# A minibinder for an Activator of Hsp90 ATPase homologue domain

The target was the Activator of Hsp90 ATPase homologue 1/2-like C-terminal domain-containing protein from Gammaproteobacteria.

Target sequence: MVSEQLSMFEGQSQNPAPTDKPSTIYLTKTVNASNQKVFDQWLMPVFIGEWMFGPKVQQEQVVSLENKVRKGGEFAFKVIRKGTEIEHSGEYIELDVPNKLVFSWSDSLHRSSKSRVTALFQEANNKTRLKIIIKLDPKLYNEKDSLKNQWSARCSALAAKFK

Starting binder sequence: MTKEELKEVKKVYKKYKKKLKKLFKKNGAEKDIDKYLKKFAEYAQDYFEISKNVKQVLKYLKVAYLQIKFQLKIELKKRKKKK

Predicted complex (target, then binder):
């Protein structure tokens, strides 16, 4: 595609770091449900509160979950963690229901940082392979392992909703 | 979507709107109802736009209702802690 080739050349980027190695998190989790059912867990704040910010991940109290589920829509998930209020916020970049979700991800502990999260929902044999790809903001390089552990726990909590 | 399906969607939307009004009144939260009905409408619209069929629309209307009920639960918990 010409547009793909143009993005490779037109964006003559400053490549400050090697692509997709030290700044990228990869996670995979098999979930015993259709991709539509798994995808729905990502759309609705009531569900997000149960798996993403639930007790199986860490001790957090949900303060508010605001979510505008459309391309360009913003979300804001506020929790209290160890006495500190943390806001997770971002914008939906792609919504390919029920196959793919792309959004930006920031938190109030790391102001001005912005990561990109891609969730892929690949259904086979009445199960969904959930693949999470997180292109971390370069400012978060020291947080990679802790963020990977946190997202891994979130994916496990999501999978645990389906026997 | 057929005319019959759209009629059912509107009927179910109005049903949940009524349930929310009753729920907020029951819990002494009437001052907040307009704010939360606006949020319900916004969720319902977003979910309608991404739905592929009437069955999914109806499912998501229920979820939009549950989201507002959940937000009310959070608000009531905050108010009890102030007492």
């Amino acid at each position: 595609m010409v547009s793909e080739q143009l993005s490779m050349f037109e964006g003559q980027s400053q490549n400050p770091a090697p692509t997709d190695k030290p700044s990228t998190i990869y996670l995979t989790k098999t979930v015993n449900a259709s991709n539509q059912k798994v995808f729905d867990q990502w759309l609705m704040p009531v569900f997000i509160g149960e798996w993403m910010f639930g007790p199986k991940v860490q001790q957090e109290q949900v303060v508010s979950l605001e979510n505008k589920v459309r391309k360009g829509g913003e979300f804001a998930f506020k929790v209290i963690r160890k006495g500190t209020e943390i806001e997770h916020s971002g914008e939906y970049i792609e919504l390919d229901v029920p196959n793919k979700l792309v959004f930006s991800w920031s938190d109030s502990l790391h102001r001005s940082s912005k990561s990109r999260v891609t969730a892929l929902f690949q259904e086979a044999n009445n199960k969904t392979r959930l693949k999470i790809i997180i292109k971390l903001d370069p400012k978060l390089y020291n947080e990679k392992d802790s963020l990977k552990n946190q997202w891994s726990a979130r994916c496990s909590a999501l999978a645990a909703k389906f026997k | 979507m057929t005319k019959e399906e759209l009629k059912e969607v509107k009927k179910v939307y109005k049903k949940y709107k009524k349930k929310l009004k009753k729920l907020f009144k029951k819990n002494g939260a009437e001052k907040d109802i307009d704010k939360y009905l606006k949020k319900f409408a916004e969720y319902a619209q977003d979910y309608f736009e991404i739905s592929k069929n009437v069955k999914q629309v109806l499912k998501y209307l229920k979820v939009a209702y549950l989201q507002i009920k959940f937000q009310l639960k959070i608000e009531l918990k905050k108010r009890k802690k102030k007492k």

Nothing here was measured; all structures and outcomes are computed predictions.

## Contacts with the target's Gln36 and Arg70

Following the edit of binder Gln56 to Arg, the complex showed essentially unchanged predicted binding. Gln56, in the binder's third helix, had hydrogen-bonded to the target's Gln36. Arginine kept that bond and also laid its longer side chain against Gln36, with no evident benefit. The starting design remained the current lead.

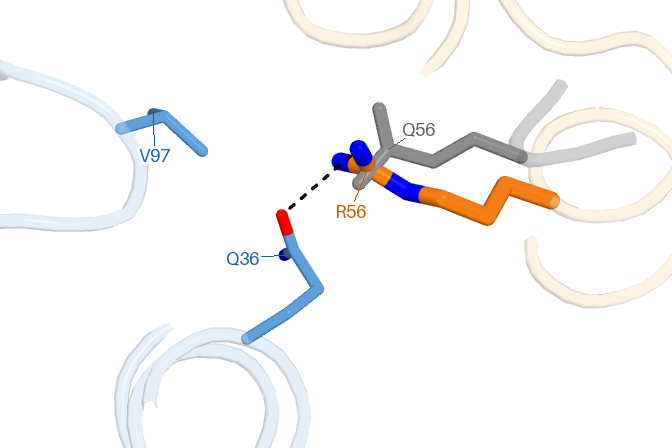
Binder Gln56 to Arg, with the old side chain in gray, the new one in orange and target Gln36 and Val97 in blue. Throughout, dashed lines are the polar contacts of just the one model drawn; a bond that most other predictions lack is treated as absent in the text.

Against the current lead, Asp46 to Ser likely lost on predicted binding. From the second helix, Asp46 had rested against the target's Val69, hydrogen-bonded to its backbone and formed a salt bridge with the neighboring Arg70. Serine could not be placed reliably, so its contacts were uncertain, but a short, neutral side chain cannot supply that charge pair. Aspartate stayed.

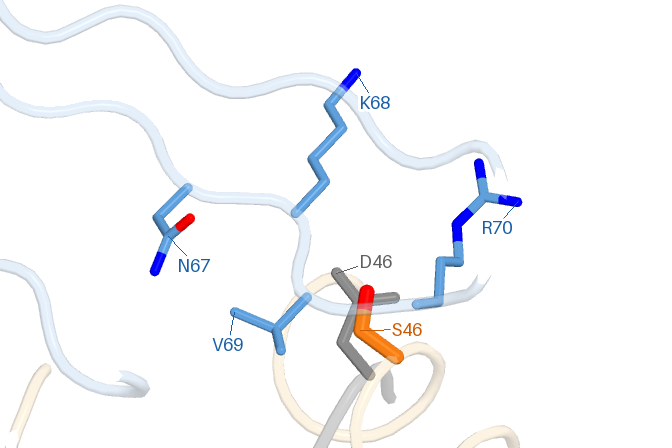
Binder Asp46 to Ser, with target Asn67, Lys68, Val69 and Arg70.

## Along the binder's third helix

Upon changing Gln67 to Ser, the complex was predicted to form more readily. Glutamine had touched the target's Pro45 and Val46 and hydrogen-bonded to the Val46 backbone. In this model serine kept only the Pro45 contact. Elsewhere, binder Ile50 came to rest on the target's Val97, while binder Lys52 lost its bond to the Val97 backbone. A smaller side chain may have let the helices settle more comfortably on the target. This variant became the current lead.

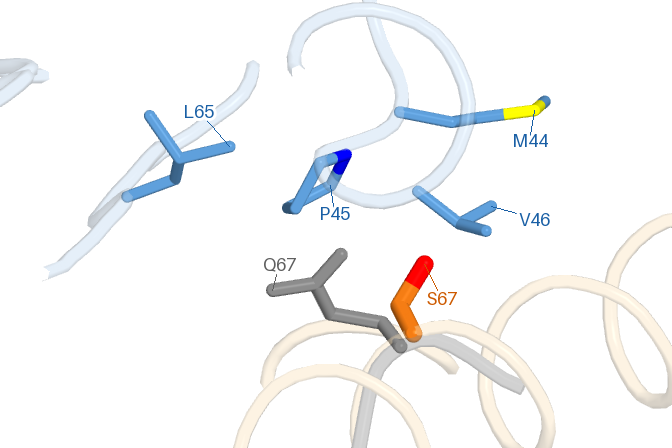
Binder Gln67 to Ser, with target Met44, Pro45, Val46 and Leu65.

Phe70 to Tyr gave what was expected to be a better binder than the current lead. One helical turn beyond Ser67, phenylalanine had lain against the target's Val46 and Leu65. Tyrosine kept both and also reached Pro45 and Gly49. Its hydroxyl made no hydrogen bond to the target, so the benefit probably came from covering more of this largely nonpolar surface. Tyr70 was carried forward with Ser67.

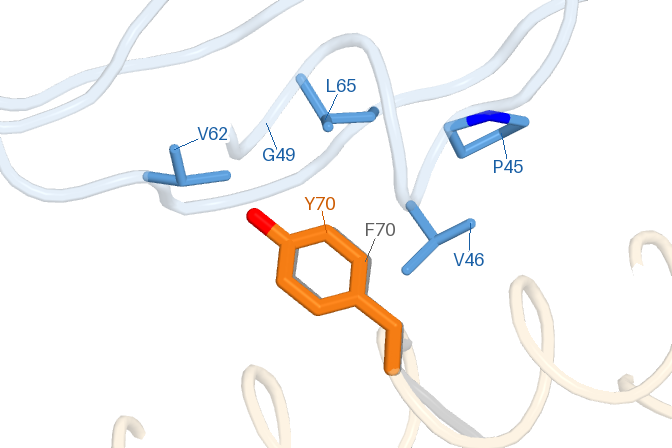
Binder Phe70 to Tyr, among target Pro45, Val46, Gly49, Val62 and Leu65.

For Ile74 to Tyr, the computed verdict was a large loss. Another turn along the helix, isoleucine had sat against Val62 and Val63 on a target strand. The prediction gave no dependable placement for tyrosine. One plausible reading is that a long aromatic side chain did not fit where a compact aliphatic one had met the two valines. The edit was dropped.

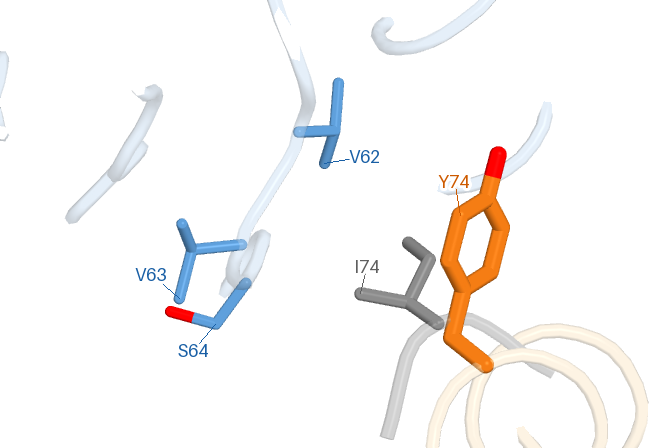
Binder Ile74 to Tyr, beside target Val62, Val63 and Ser64.

With Lys81 changed to Ala, the binder's hold on the target was predicted to stay about the same. Lys81, near the end of the third helix, had hydrogen-bonded to the target's Gln61, whereas alanine made no lasting contact. A bond from a flexible side chain at the edge of an interface competes with water, which may explain why it seemed dispensable. The current lead kept lysine.

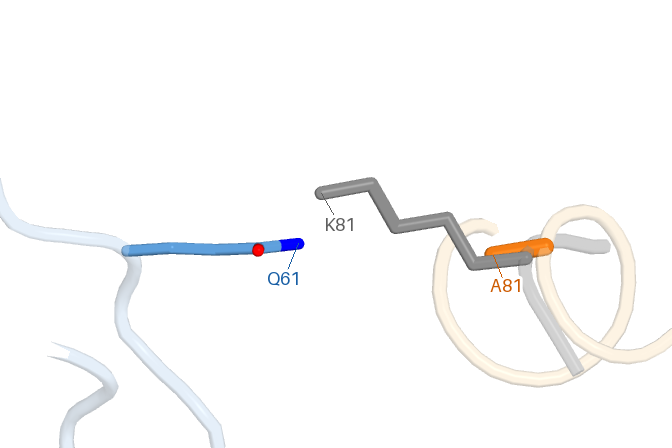
Binder Lys81 to Ala, with target Gln61.

## Polar contacts from the target's Leu65 to Arg70

Following the edit of Asp46 to Gln, the modelled complex showed impaired binding. Glutamine preserved both the packing and the backbone hydrogen bond at the target's Val69. It also touched target Lys68, and binder Tyr43 gained contact with target Asn67. The salt bridge to Arg70 was gone, however, which suggested that the negative charge was worth more than the added packing. Asp46 was retained.

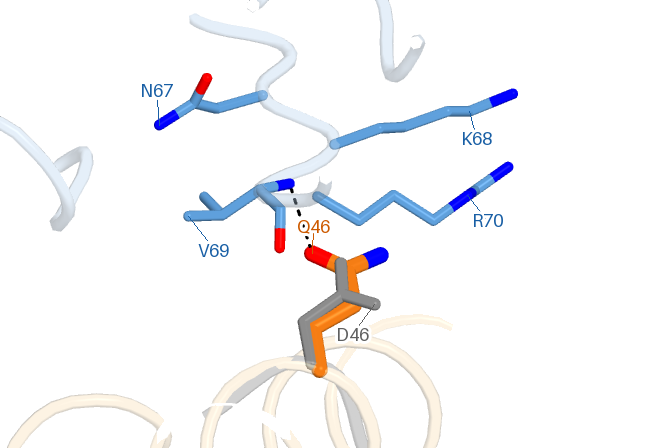
Binder Asp46 to Gln, with target Asn67, Lys68, Val69 and Arg70.

Set against the current lead, Gln71 to Gly was predicted to lose on binding. Gln71 had reached from the third helix to hydrogen-bond with the backbone of the target's Leu65. Glycine made no stable contact, and the return of the bond between binder Lys52 and target Val97 did not compensate. Glycine also tends to destabilize helices, a possible second cost. The variant was set aside.

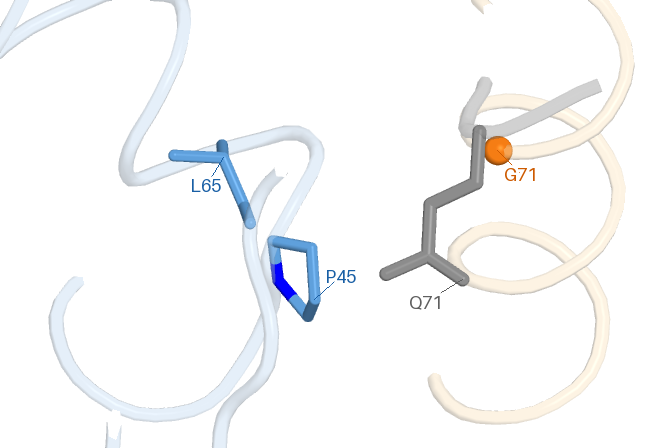
Binder Gln71 to Gly, near target Pro45 and Leu65.

Once Lys39 was changed to His, the complex was expected to form less readily. Lys39, in the second helix, had formed a salt bridge with the target's Glu66. Histidine, shorter and mostly uncharged at neutral pH, found no steady partner. Binder Lys52 and Lys78 gained hydrogen bonds to the backbones of target Val97 and Val63, respectively, but these apparently could not replace the charge pair. Lys39 stayed.

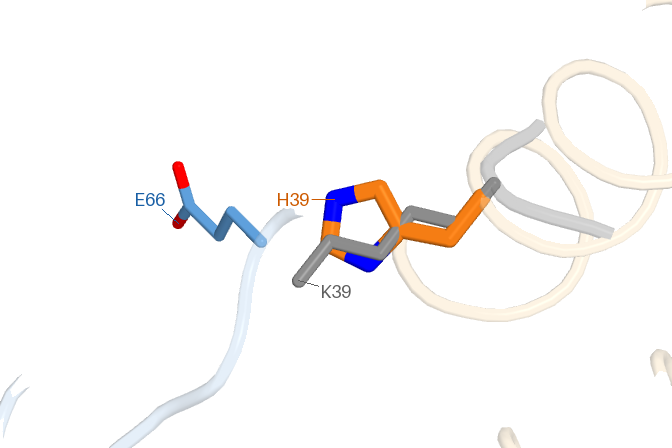
Binder Lys39 to His, with target Glu66.

## The middle and end of the third helix

Ser67 to Val produced a far poorer predicted binder than the current lead. In that lead, serine touched the target's Pro45 and also hydrogen-bonded to the Val46 backbone. Valine kept only the Pro45 contact. Binder Tyr47 lost its bond to the target's Leu43 backbone, and binder Val63 and Tyr70 lost contact with target Phe47 and Gly49, respectively. The only addition was binder Lys78 against the target's Val63.

Since serine outperformed both the longer glutamine and the branched, nonpolar valine, this position appeared to need a side chain that was both small and polar. Ser67 was kept.

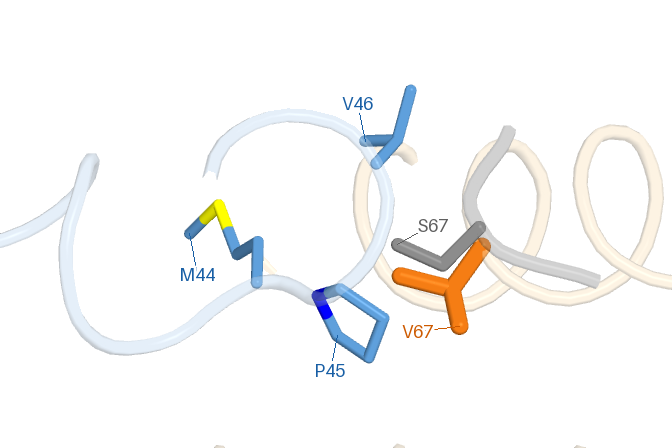
Binder Ser67 to Val, beside target Met44, Pro45 and Val46.

The computed verdict on Lys81 to Leu was neutral. Leucine gave up the hydrogen bond to the target's Gln61 and made no persistent contact of its own, while binder Lys78 came against the target's Val63. Together with the alanine variant, this suggested that position 81 contributed little. The current lead was unchanged.

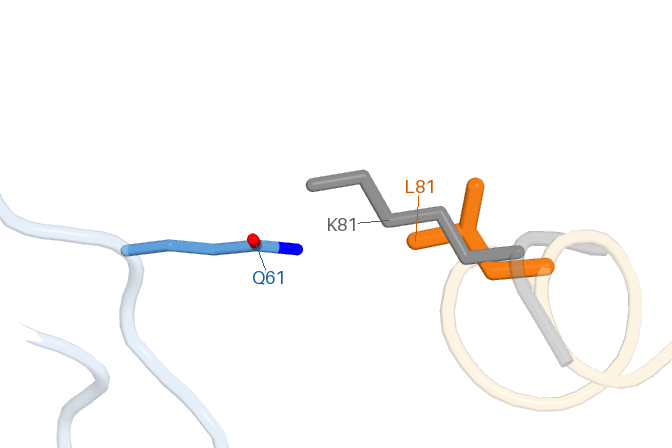
Binder Lys81 to Leu, with target Gln61.

## The nonpolar patch around the target's Val97

With Ile50 changed to Met, the binder's hold was predicted to loosen. Ile50, in the second helix, had touched the target's Val97. Methionine reached Leu43 and Val69 as well, but binder Asp46 lost its own packing against Val69. The longer, more flexible side chain may have gained its contacts at its neighbor's expense. The edit was not carried forward.

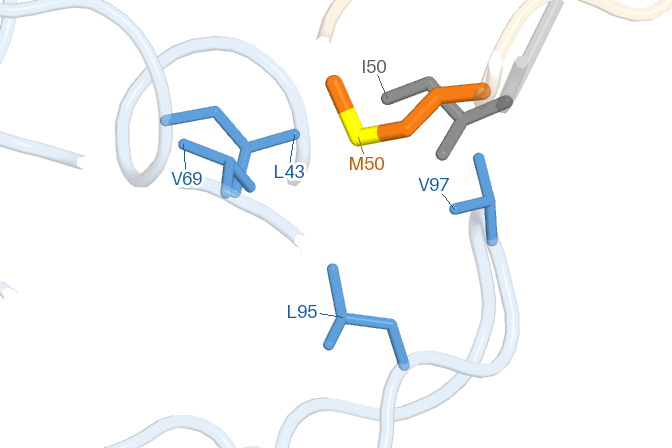
Binder Ile50 to Met, among target Leu43, Val69, Leu95 and Val97.

Following the edit of Ile50 to Val, the complex showed weaker predicted binding. Valine touched the target's Val97 just as isoleucine had, so the contacts did not explain the difference. With one carbon fewer, it may have filled the space less well. Isoleucine stayed, having fared better than both a longer and a shorter nonpolar replacement.

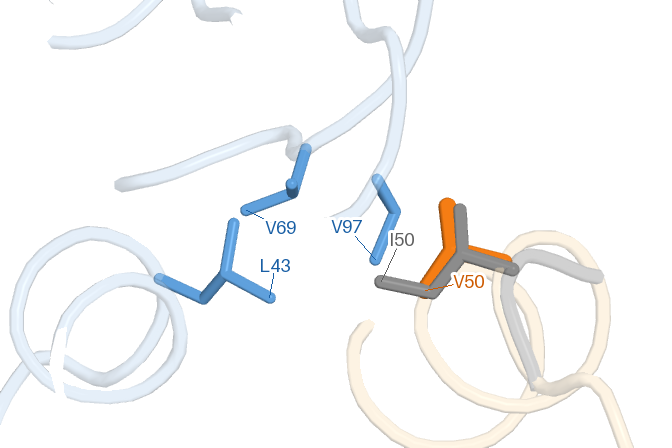
Binder Ile50 to Val, among target Leu43, Val69 and Val97.

## Facing the target's Asp40

Against the current lead, Lys59 to Phe likely won on predicted binding. Lys59, in the third helix, had formed a salt bridge with the target's Asp40, whereas phenylalanine only grazed Asp40 and Phe47. New interactions appeared on the second helix: binder Glu42 paired with target Lys68, and binder Tyr43 hydrogen-bonded to both the backbone and the side chain of target Asn67.

The benefit therefore seemed indirect, perhaps because giving up the salt bridge let the binder sit slightly differently. Phe59 joined Ser67 and Tyr70 in the current lead.

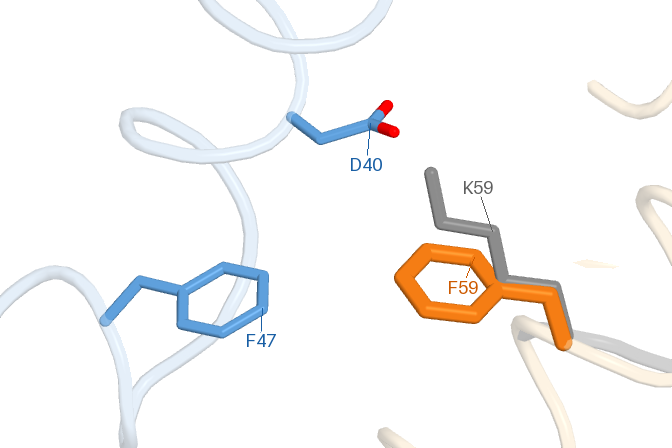
Binder Lys59 to Phe, with target Asp40 and Phe47.

When Gln56 to Arg was tried on this new background, the complex was predicted to form far less readily. Arginine traded the hydrogen bond to the target's Gln36 for simple packing and formed a salt bridge with Asp40. The Glu42 salt bridge and both Tyr43 hydrogen bonds on the binder's second helix disappeared.

The same edit had been neutral in the starting design, where binder Lys59 already paired with Asp40. With that partner free, arginine may have drawn the binder out of its new position. Gln56 stayed.

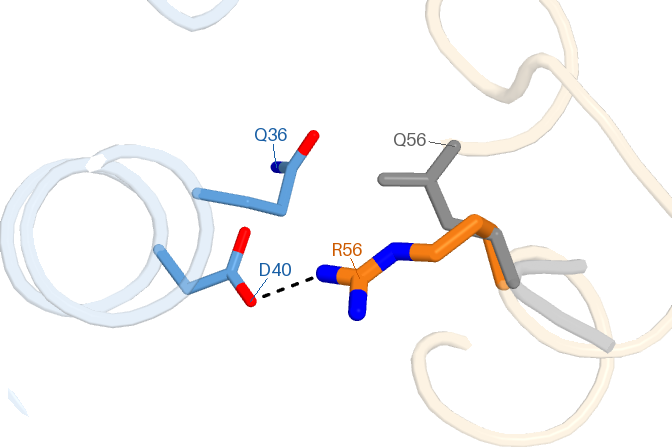
Binder Gln56 to Arg, with target Gln36 and Asp40.

Phe59 to Arg gave a variant expected to bind much more poorly than the current lead. Arginine replaced phenylalanine's glancing contacts with a salt bridge to the target's Asp40, and the same three interactions of binder Glu42 and Tyr43 were lost. Lys59, Arg56 and Arg59 had now each paired with Asp40 in models lacking those interactions, supporting the inference that the two arrangements competed. Phe59 was retained.

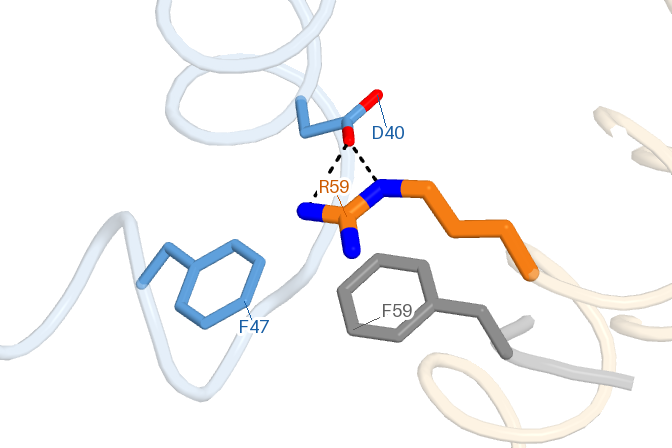
Binder Phe59 to Arg, with target Asp40 and Phe47.

## The second helix against the target's Val69

For Asp46 to Phe, the computed verdict was a heavy loss. The ring lay against the target's Val69 and Arg70 but supplied neither aspartate's backbone hydrogen bond nor its salt bridge. Binder Glu42 also parted from target Lys68, and binder Tyr43 lost its bond to the side chain of target Asn67. Small, polar and aromatic replacements had all fallen short, pointing to the charge they all lacked. Asp46 stayed.

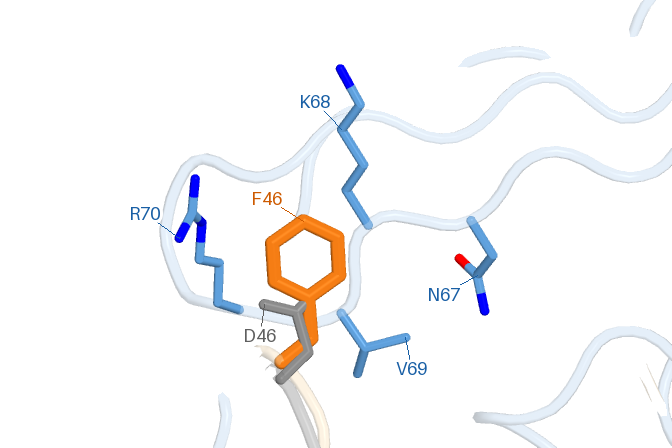
Binder Asp46 to Phe, with target Asn67, Lys68, Val69 and Arg70.

With Tyr47 changed to Arg, the binder's hold was predicted to loosen greatly. Tyrosine had lain against the target's Met44 and Val69 and hydrogen-bonded to the Leu43 backbone. Arginine touched Leu43 and Met44 and bonded instead to the Val69 backbone, while binder Asp46 lost its bond there and binder Tyr43 lost both bonds to target Asn67.

New packing by binder Tyr43, Tyr60 and Ser67 did not make up the difference. A flexible, charged side chain probably suited this nonpolar surface poorly and may have competed with Asp46. The edit was dropped.

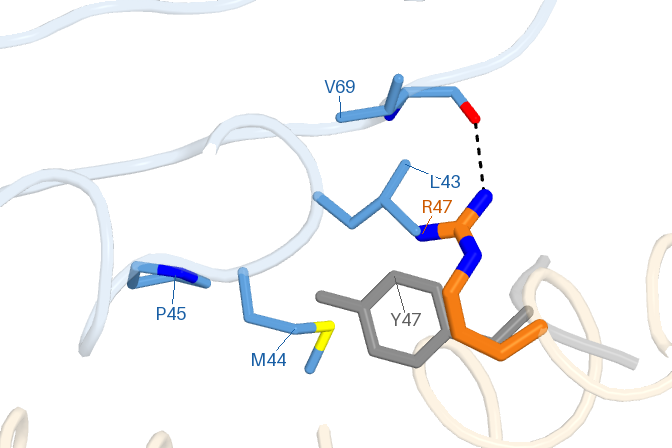
Binder Tyr47 to Arg, among target Leu43, Met44, Pro45 and Val69.

## The interface as a whole

The best design carried Gln67 to Ser, Phe70 to Tyr and Lys59 to Phe. It was predicted to bind far better than the starting design, and its interface was modelled with confidence.

Final binder sequence: MTKEELKEVKKVYKKYKKKLKKLFKKNGAEKDIDKYLKKFAEYAQDYFEISKNVKQVLFYLKVAYLSIKYQLKIELKKRKKKK

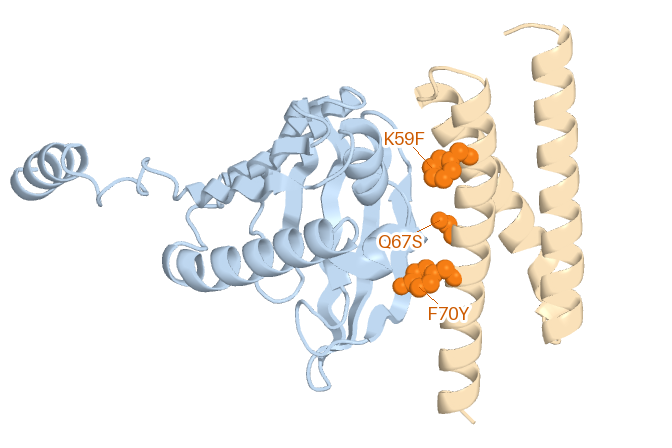
The whole final complex, with the target in pale blue, the binder in pale orange and the side chains that differ from the start as orange spheres.

The predictions favored a binder that covered the target's nonpolar surface with well-fitted side chains. Tyrosine suited binder position 47, against Met44 and Val69, and position 70, against Pro45, Val46, Gly49 and Leu65. Isoleucine suited positions 50 and 74, both facing target valines, and a small, polar serine suited position 67. Binder Tyr43, Tyr60 and Val63 also lined the interface, although no variant tested them.

Around this core, the predictions favored binder Asp46 opposite the target's Arg70, Lys39 opposite Glu66, Gln71 at the Leu65 backbone and Gln56 beside Gln36. They preferred phenylalanine to a positive charge at binder position 59 and were indifferent to the edits at position 81.

They argued against removing the charge at binder position 39 or 46, and against arginine at 47, a longer or shorter side chain at 50, valine at 67, glycine at 71 and tyrosine at 74. They also disfavored salt bridges to the target's Asp40, which appeared to cost more along the binder's second helix than they gained locally.